# Reading a minibinder's interface with MsrB

The target is peptide methionine sulfoxide reductase MsrB from Lactococcus lactis subsp. cremoris: MKKEELKKKLSPLAYRVTQENGTEAPFTNEFDDFFEKGLYVDIVSGEPLFTSLDKYQSGCGWPAFTQPIDKKMVKEKRDKSLFMERTEVRSSNADSHLGHVFTDGPLDKGGLRYCINSAALRFIPFDQLESEGYGDYIKYFS

The starting design, an 85-residue minibinder, is the first lead: MEEEKIKRAIEIIEIVLRRMKEFKKIMGLPPDAEVLFELDKDDNIWIYLRRKDGKVEMMLQLNLDFSDETIEKSLEKLKERLERQ

Folding the sequences together gives this model.
């Protein structure tokens, strides 16, 4: 999708986050304290990224997940930093900036914390998956 | 770095530092615990604390485009969560 089409489609915040590697404000964003059952898809492409079953309260200020719905749906890029190792997470198809993954997640769930900007995500409630064209993903909730 | 971006970064750092004494107290950290700031190429400000064991922990990620009101709201929410731990 061309840059000008994305600017028309996306809110200014979603554009800055997904296309310009920005961040949204911590603790006040849409999905930080949101735990409804459903699917999180890329705001740009609609590609599936995370499910509510993997979402947990990390206290980091953004929605946190223990894993993506499928590892092939995200890409990891080393993000050089002065004070710590950081790993950027991007969507595989749209190449949207999503956030970062850290190694301080729950050990019994694989030890990873995917800390994701709400502005990069669109939420589809579980009971709307079929009508929204995501019926193939209902099986991930059983 | 443009002069306007430098000025904004300093303003944000000041806002954060005004709250940091309180946060350190809530977290059980000494008043001289190091607060580290990093501005990245995408105008994000990363804020870290150095723990007693020398390990660096990320606390916040903010952006130069945030209003003071947005930053203060995020800091107040952080305070509330720290108090409930």

The site is mostly loops. Target residues Asn21 to Thr28 offer backbone hydrogen bonds and the rings of Pro26 and Phe27, while another target loop presents Phe83, Met84 and Arg86. All structures and binding changes here are computed, and none has been checked by measurement.

## The strands and their flanks

When isoleucine is modeled in place of Gln61 on strand 3, the complex is destabilized. Both side chains touch target Thr23 and Trp62, but the binder's salt bridge to target Arg16 disappears, suggesting a shifted fit.

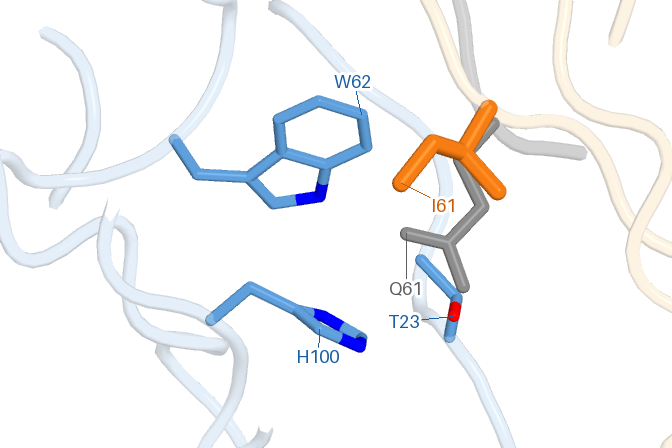
Isoleucine (orange) in place of Gln61 (gray), with target Thr23, Trp62 and His100 (blue). Here and below, any dashes link polar atoms that lie close in one sampled model; the text follows the consensus of the predictions, so the two can differ.

With glutamine in place of Trp46 on strand 2 and tyrosine in place of Gln61, estimated affinity is lower than the current lead's. Gln46 hydrogen-bonds to target Ser81, and Tyr61 to target Arg86. These bonds may not repay the loss of tryptophan's broad ring against target Arg86 and His100.

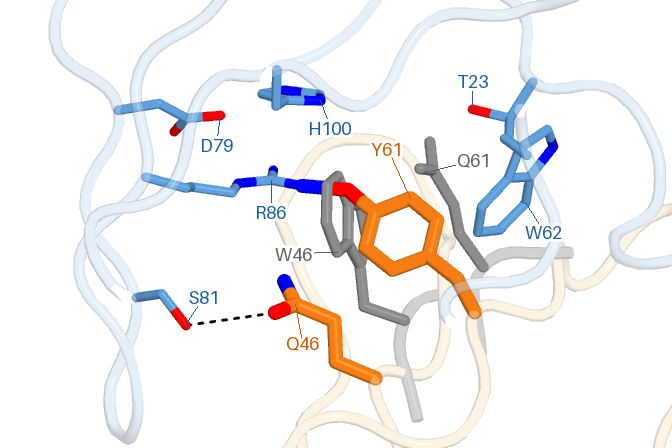
Glutamine and tyrosine in place of Trp46 and Gln61, with target Trp62, Ser81, Arg86 and His100.

Per the model, glutamine in place of loop residue Asp65, with tryptophan in place of Thr70 on helix 2, impairs recognition. Trp70 rests against target Ala25, but the salt bridge to target Arg16 becomes a hydrogen bond, possibly a poor trade.

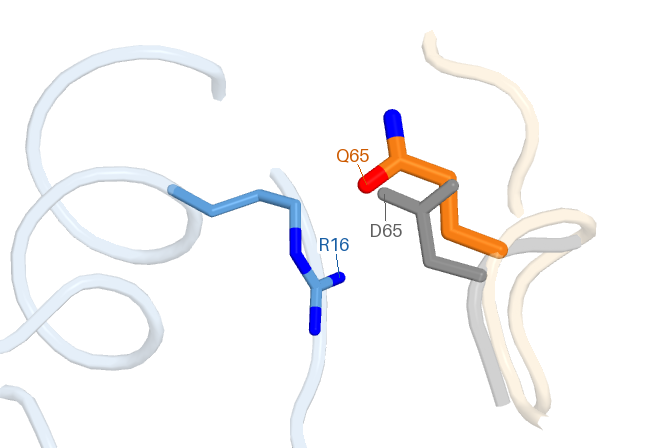
Glutamine in place of Asp65, with target Arg16.

The next design puts asparagine in place of Leu60 on strand 3 and glutamine in place of Arg81 on helix 2, and predicted affinity holds steady. Asn60, like leucine, only grazes the target. Gln81 gives up the salt bridge to target Asp32 but stays against target Phe27, so the charge seems dispensable. The lead is unchanged.

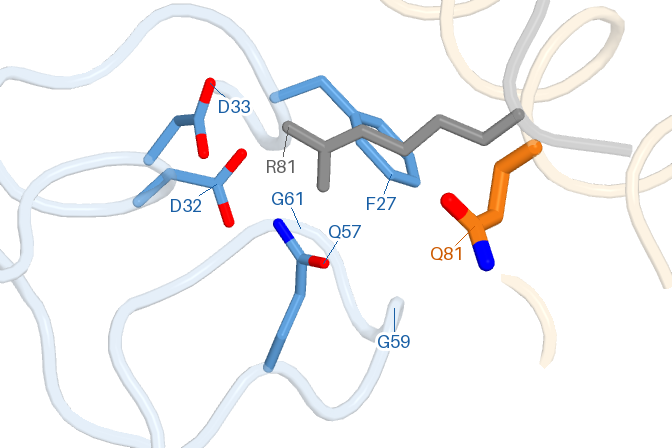
Glutamine in place of Arg81, with target Phe27, Asp32 and Gly59.

## Around target Phe83 and Arg86

Applied to the current lead, tryptophan in place of Tyr48 on strand 2 probably disfavors modeled binding. Either ring meets target Phe83 and Met84, but tryptophan lacks tyrosine's hydroxyl, and the hydrogen bond to target Arg86 is lost.

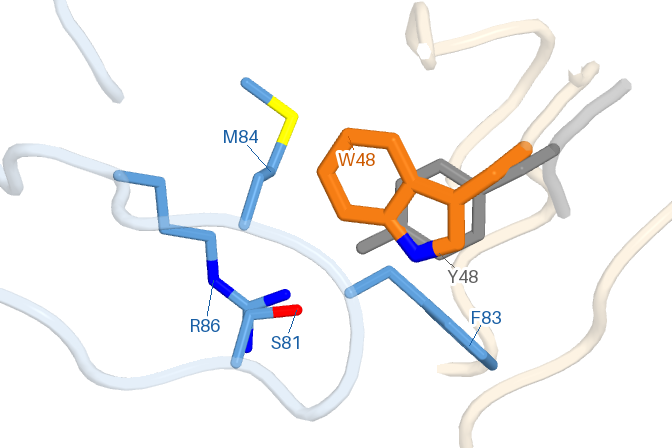
Tryptophan in place of Tyr48, with target Phe83, Met84 and Arg86.

For glutamine in place of Glu38 on strand 1 and leucine in place of Arg81, the computed verdict is destabilizing. Glu38 fits against target Ser81, Leu82 and Phe83 and pairs with Arg86's positive charge; neutral Gln38 makes only a hydrogen bond to that arginine. Leu81 retains contact with target Phe27, making position 38 the likelier cause.

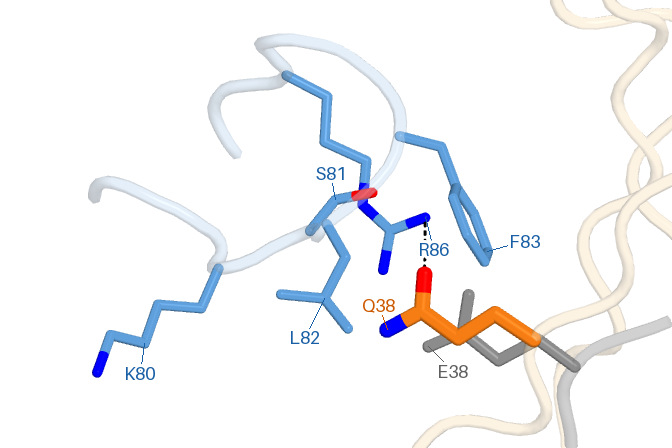
Glutamine in place of Glu38, with target Ser81, Leu82, Phe83 and Arg86.

When tyrosine is modeled in place of Glu38 and isoleucine in place of Asp65, the complex is destabilized. The new side chains still reach target Arg86 and Arg16, respectively, but neither can form a salt bridge. Binder Leu36 and Tyr48 also lose touch with target Phe83.

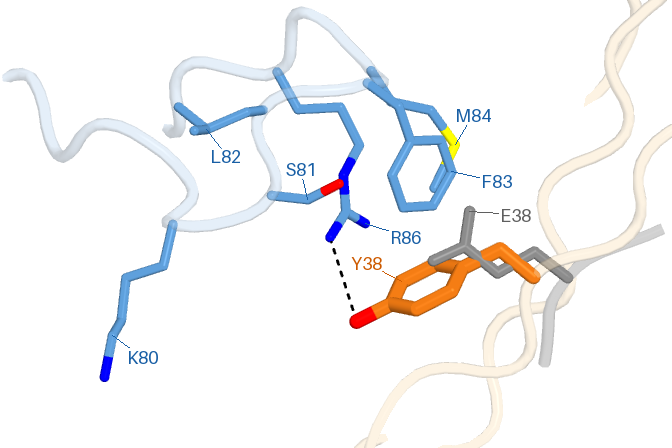
Tyrosine in place of Glu38, with target Phe83, Met84 and Arg86.

With valine in place of Glu38 and threonine in place of Asn44 on strand 2, estimated affinity is far below the current lead's. No reliable bound structure emerges, so the new contacts are unknown. Removing Glu38's charge along with Asn44's amide, which bonds to the target backbone at Asn21 and Thr23, plausibly loosens both anchors.

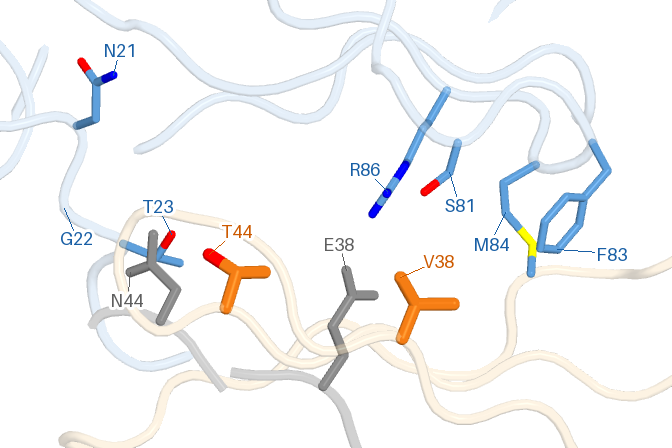
Valine and threonine in place of Glu38 and Asn44, with target Asn21, Thr23 and Arg86.

## Along helix 2

Per the model, methionine in place of Leu36 on strand 1, with isoleucine in place of Lys77 on helix 2, probably impairs recognition. They keep their respective target partners, Phe83 and Phe27. The cost may be indirect, as binder Asn44 and Ser74 lose hydrogen bonds to the target backbone at Thr23 and Pro26.

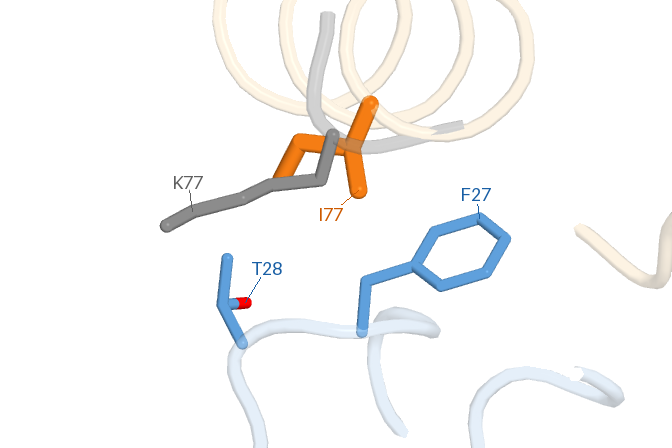
Isoleucine in place of Lys77, with target Phe27 and Thr28.

Histidine goes in place of Arg81, and predicted affinity holds steady. His81 lies against target Phe27 and Gly59 without bridging to Asp32, more direct evidence that this salt bridge is optional. The current lead stays.

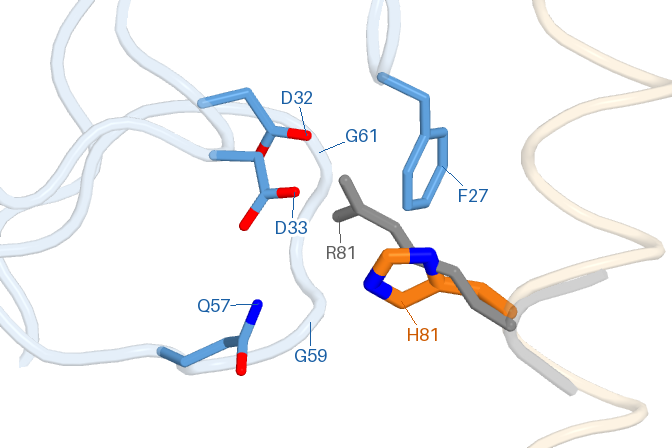
Histidine in place of Arg81, with target Phe27, Asp32 and Gly59.

Applied together, valine in place of Thr70 and asparagine in place of Lys73 probably disfavor modeled binding. Position 70 still only brushes target Ala25, while the shorter Asn73 nearly loses target Thr28, perhaps leaving the helix less supported.

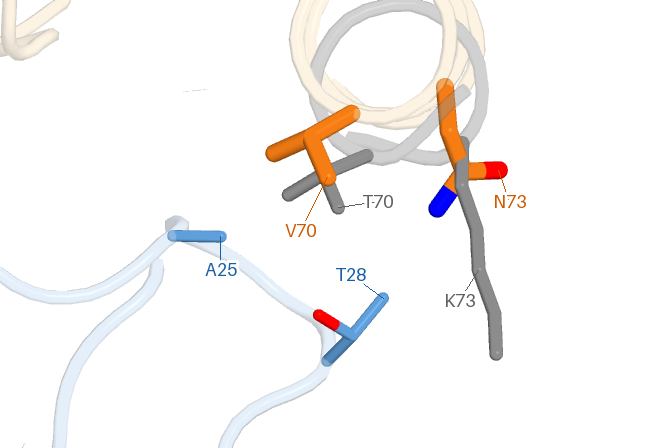
Valine and asparagine in place of Thr70 and Lys73, with target Ala25 and Thr28.

## From target Asn21 to Phe27

For asparagine in place of both loop residue Asp42 and strand 3's Met59, the computed verdict is stabilizing. Asn42 keeps aspartate's contact with target Asn21, and shedding a negative charge may help near target Glu20. Asn59 lightly touches target Cys60, Met84, Phe102 and Arg113, whereas methionine has no consistent partner. Either substitution could be responsible, and both carry forward in the new lead.

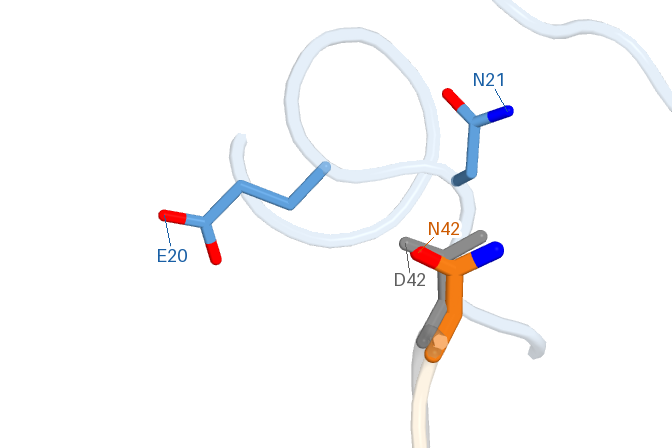
Asparagine in place of Asp42, with target Glu20 and Asn21.

When isoleucine is modeled in place of Leu36 and lysine in place of Arg81, the complex is about as stable as before. Ile36 still meets target Phe83, and Lys81 meets target Phe27 while bridging to Asp32 and Asp33. The chemistry is largely conserved, and neither substitution is kept.

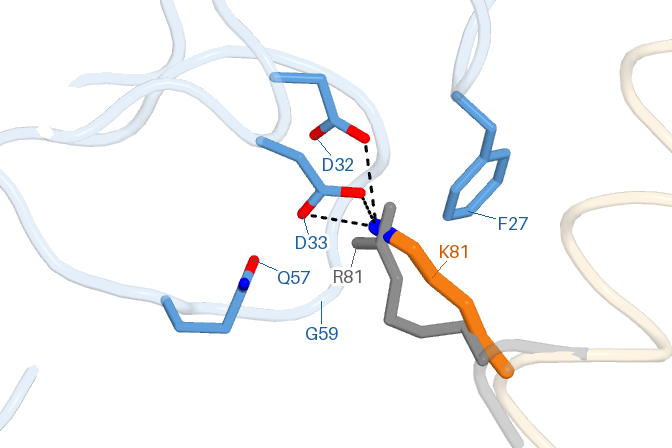
Lysine in place of Arg81, with target Phe27, Asp32 and Asp33.

With asparagine in place of Met1 and methionine in place of loop residue Phe66, estimated affinity is slightly higher than the current lead's. Position 1 makes no lasting target contact, and Met66 covers target Thr23, Glu24 and Ala25 just as phenylalanine does. The contacts do not explain the gain, but both substitutions join the lead.

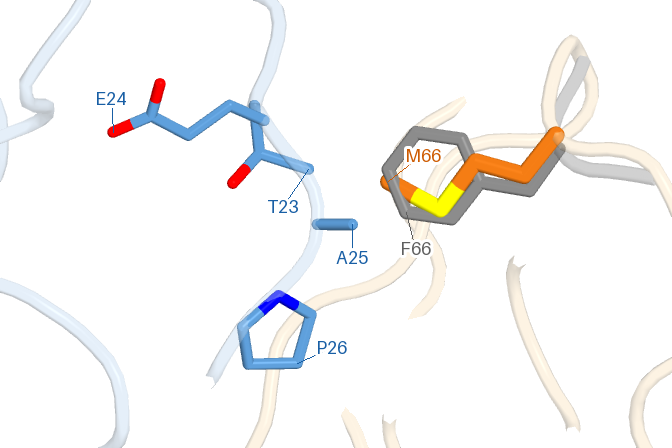
Methionine in place of Phe66, with target Thr23, Glu24 and Ala25.

Per the model, methionine in place of Leu78 on helix 2 slightly enhances recognition. Both touch target Phe27, but flexible, unbranched methionine may fit the ring more closely. Binder Leu60 also gains contact with target Trp62, and this design becomes the current lead.

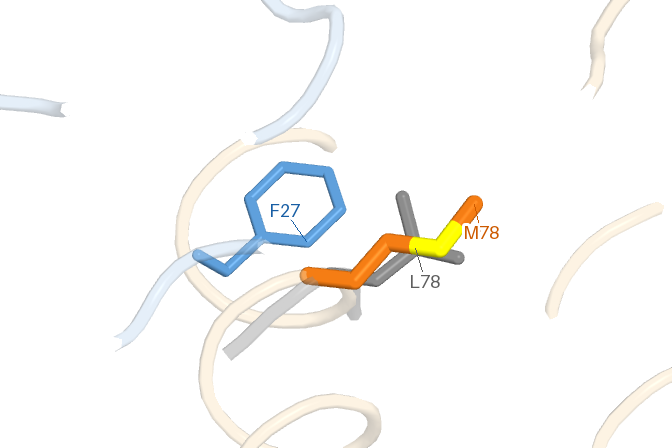
Methionine in place of Leu78, with target Phe27.

Lysine goes in place of Arg50 on strand 2 and phenylalanine in place of Met66, and predicted affinity holds steady. Position 50 only skims target Phe83 either way, and position 66 keeps its partners, suggesting that either hydrophobic side chain serves. The lead is unchanged.

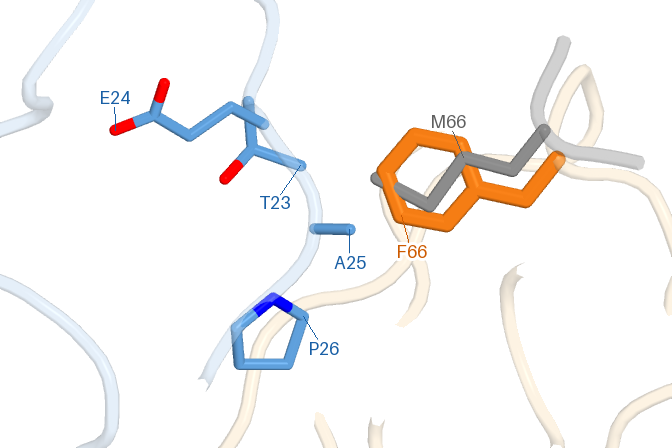
Phenylalanine in place of Met66, with target Thr23, Glu24 and Ala25.

## Facing target Met84 and Phe102

Applied to the current lead, glutamine in place of Asp40 on strand 1 and tryptophan in place of Asn59 strongly disfavor modeled binding. In the lead, Asn59 nestles against target Met84 and Phe102; Trp59 finds no steady partner. Position 40's faint contact moves from target Arg86 to Ser81, and binder Glu38 loses its salt bridge. Either substitution might be displacing the strands.

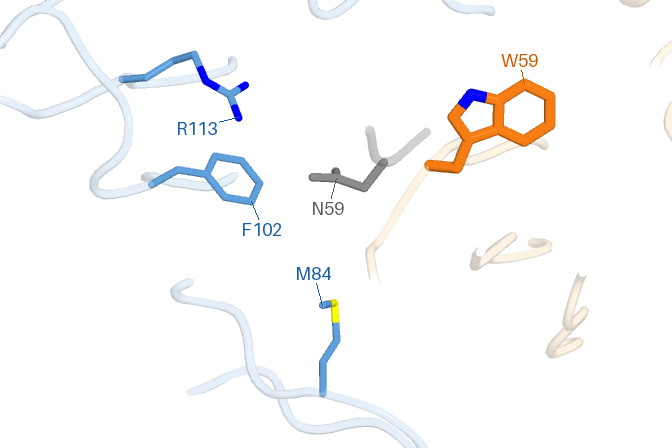
Tryptophan in place of Asn59, with target Met84, Phe102 and Arg113.

For phenylalanine alone in place of Asn59, the computed verdict is neutral, and the lead stays. Phe59 also lacks a steady target partner, so losing asparagine's contacts seems insufficient to explain the previous design's large drop.

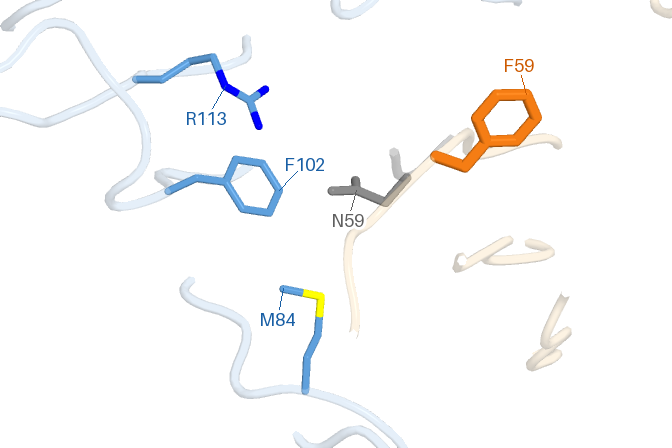
Phenylalanine in place of Asn59, with target Met84, Phe102 and Arg113.

## The whole interface

The best design carries Asn1, Asn42, Asn59, Met66 and Met78, and is predicted to bind far better than the start: NEEEKIKRAIEIIEIVLRRMKEFKKIMGLPPDAEVLFELDKNDNIWIYLRRKDGKVEMNLQLNLDMSDETIEKSLEKMKERLERQ

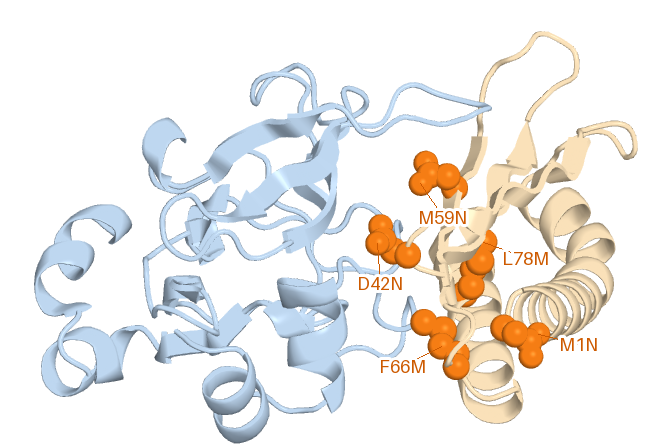
The final complex, with the target pale blue, the binder pale orange and the substituted side chains as orange spheres.

The predictions favor glutamate at binder position 38, pairing with target Arg86 and supported by aromatic Trp46 and, probably, Tyr48's hydroxyl. Near target Thr23 they favor the amides of Asn44 and Gln61, with a sizable hydrophobic residue at 66. Target Phe27 is met by long side chains on helix 2, with methionine slightly preferred at 78 and several options tolerated at 81. Asparagines at 42 and 59 are favored as a pair, although 59 also accepts phenylalanine.

The predictions argue against removing the acids at binder positions 38 and 65, shrinking Trp46, putting isoleucine at 61, and especially combining Val38 with Thr44 or Gln40 with Trp59. Most of these warnings come from paired substitutions, so each residue's share remains an inference.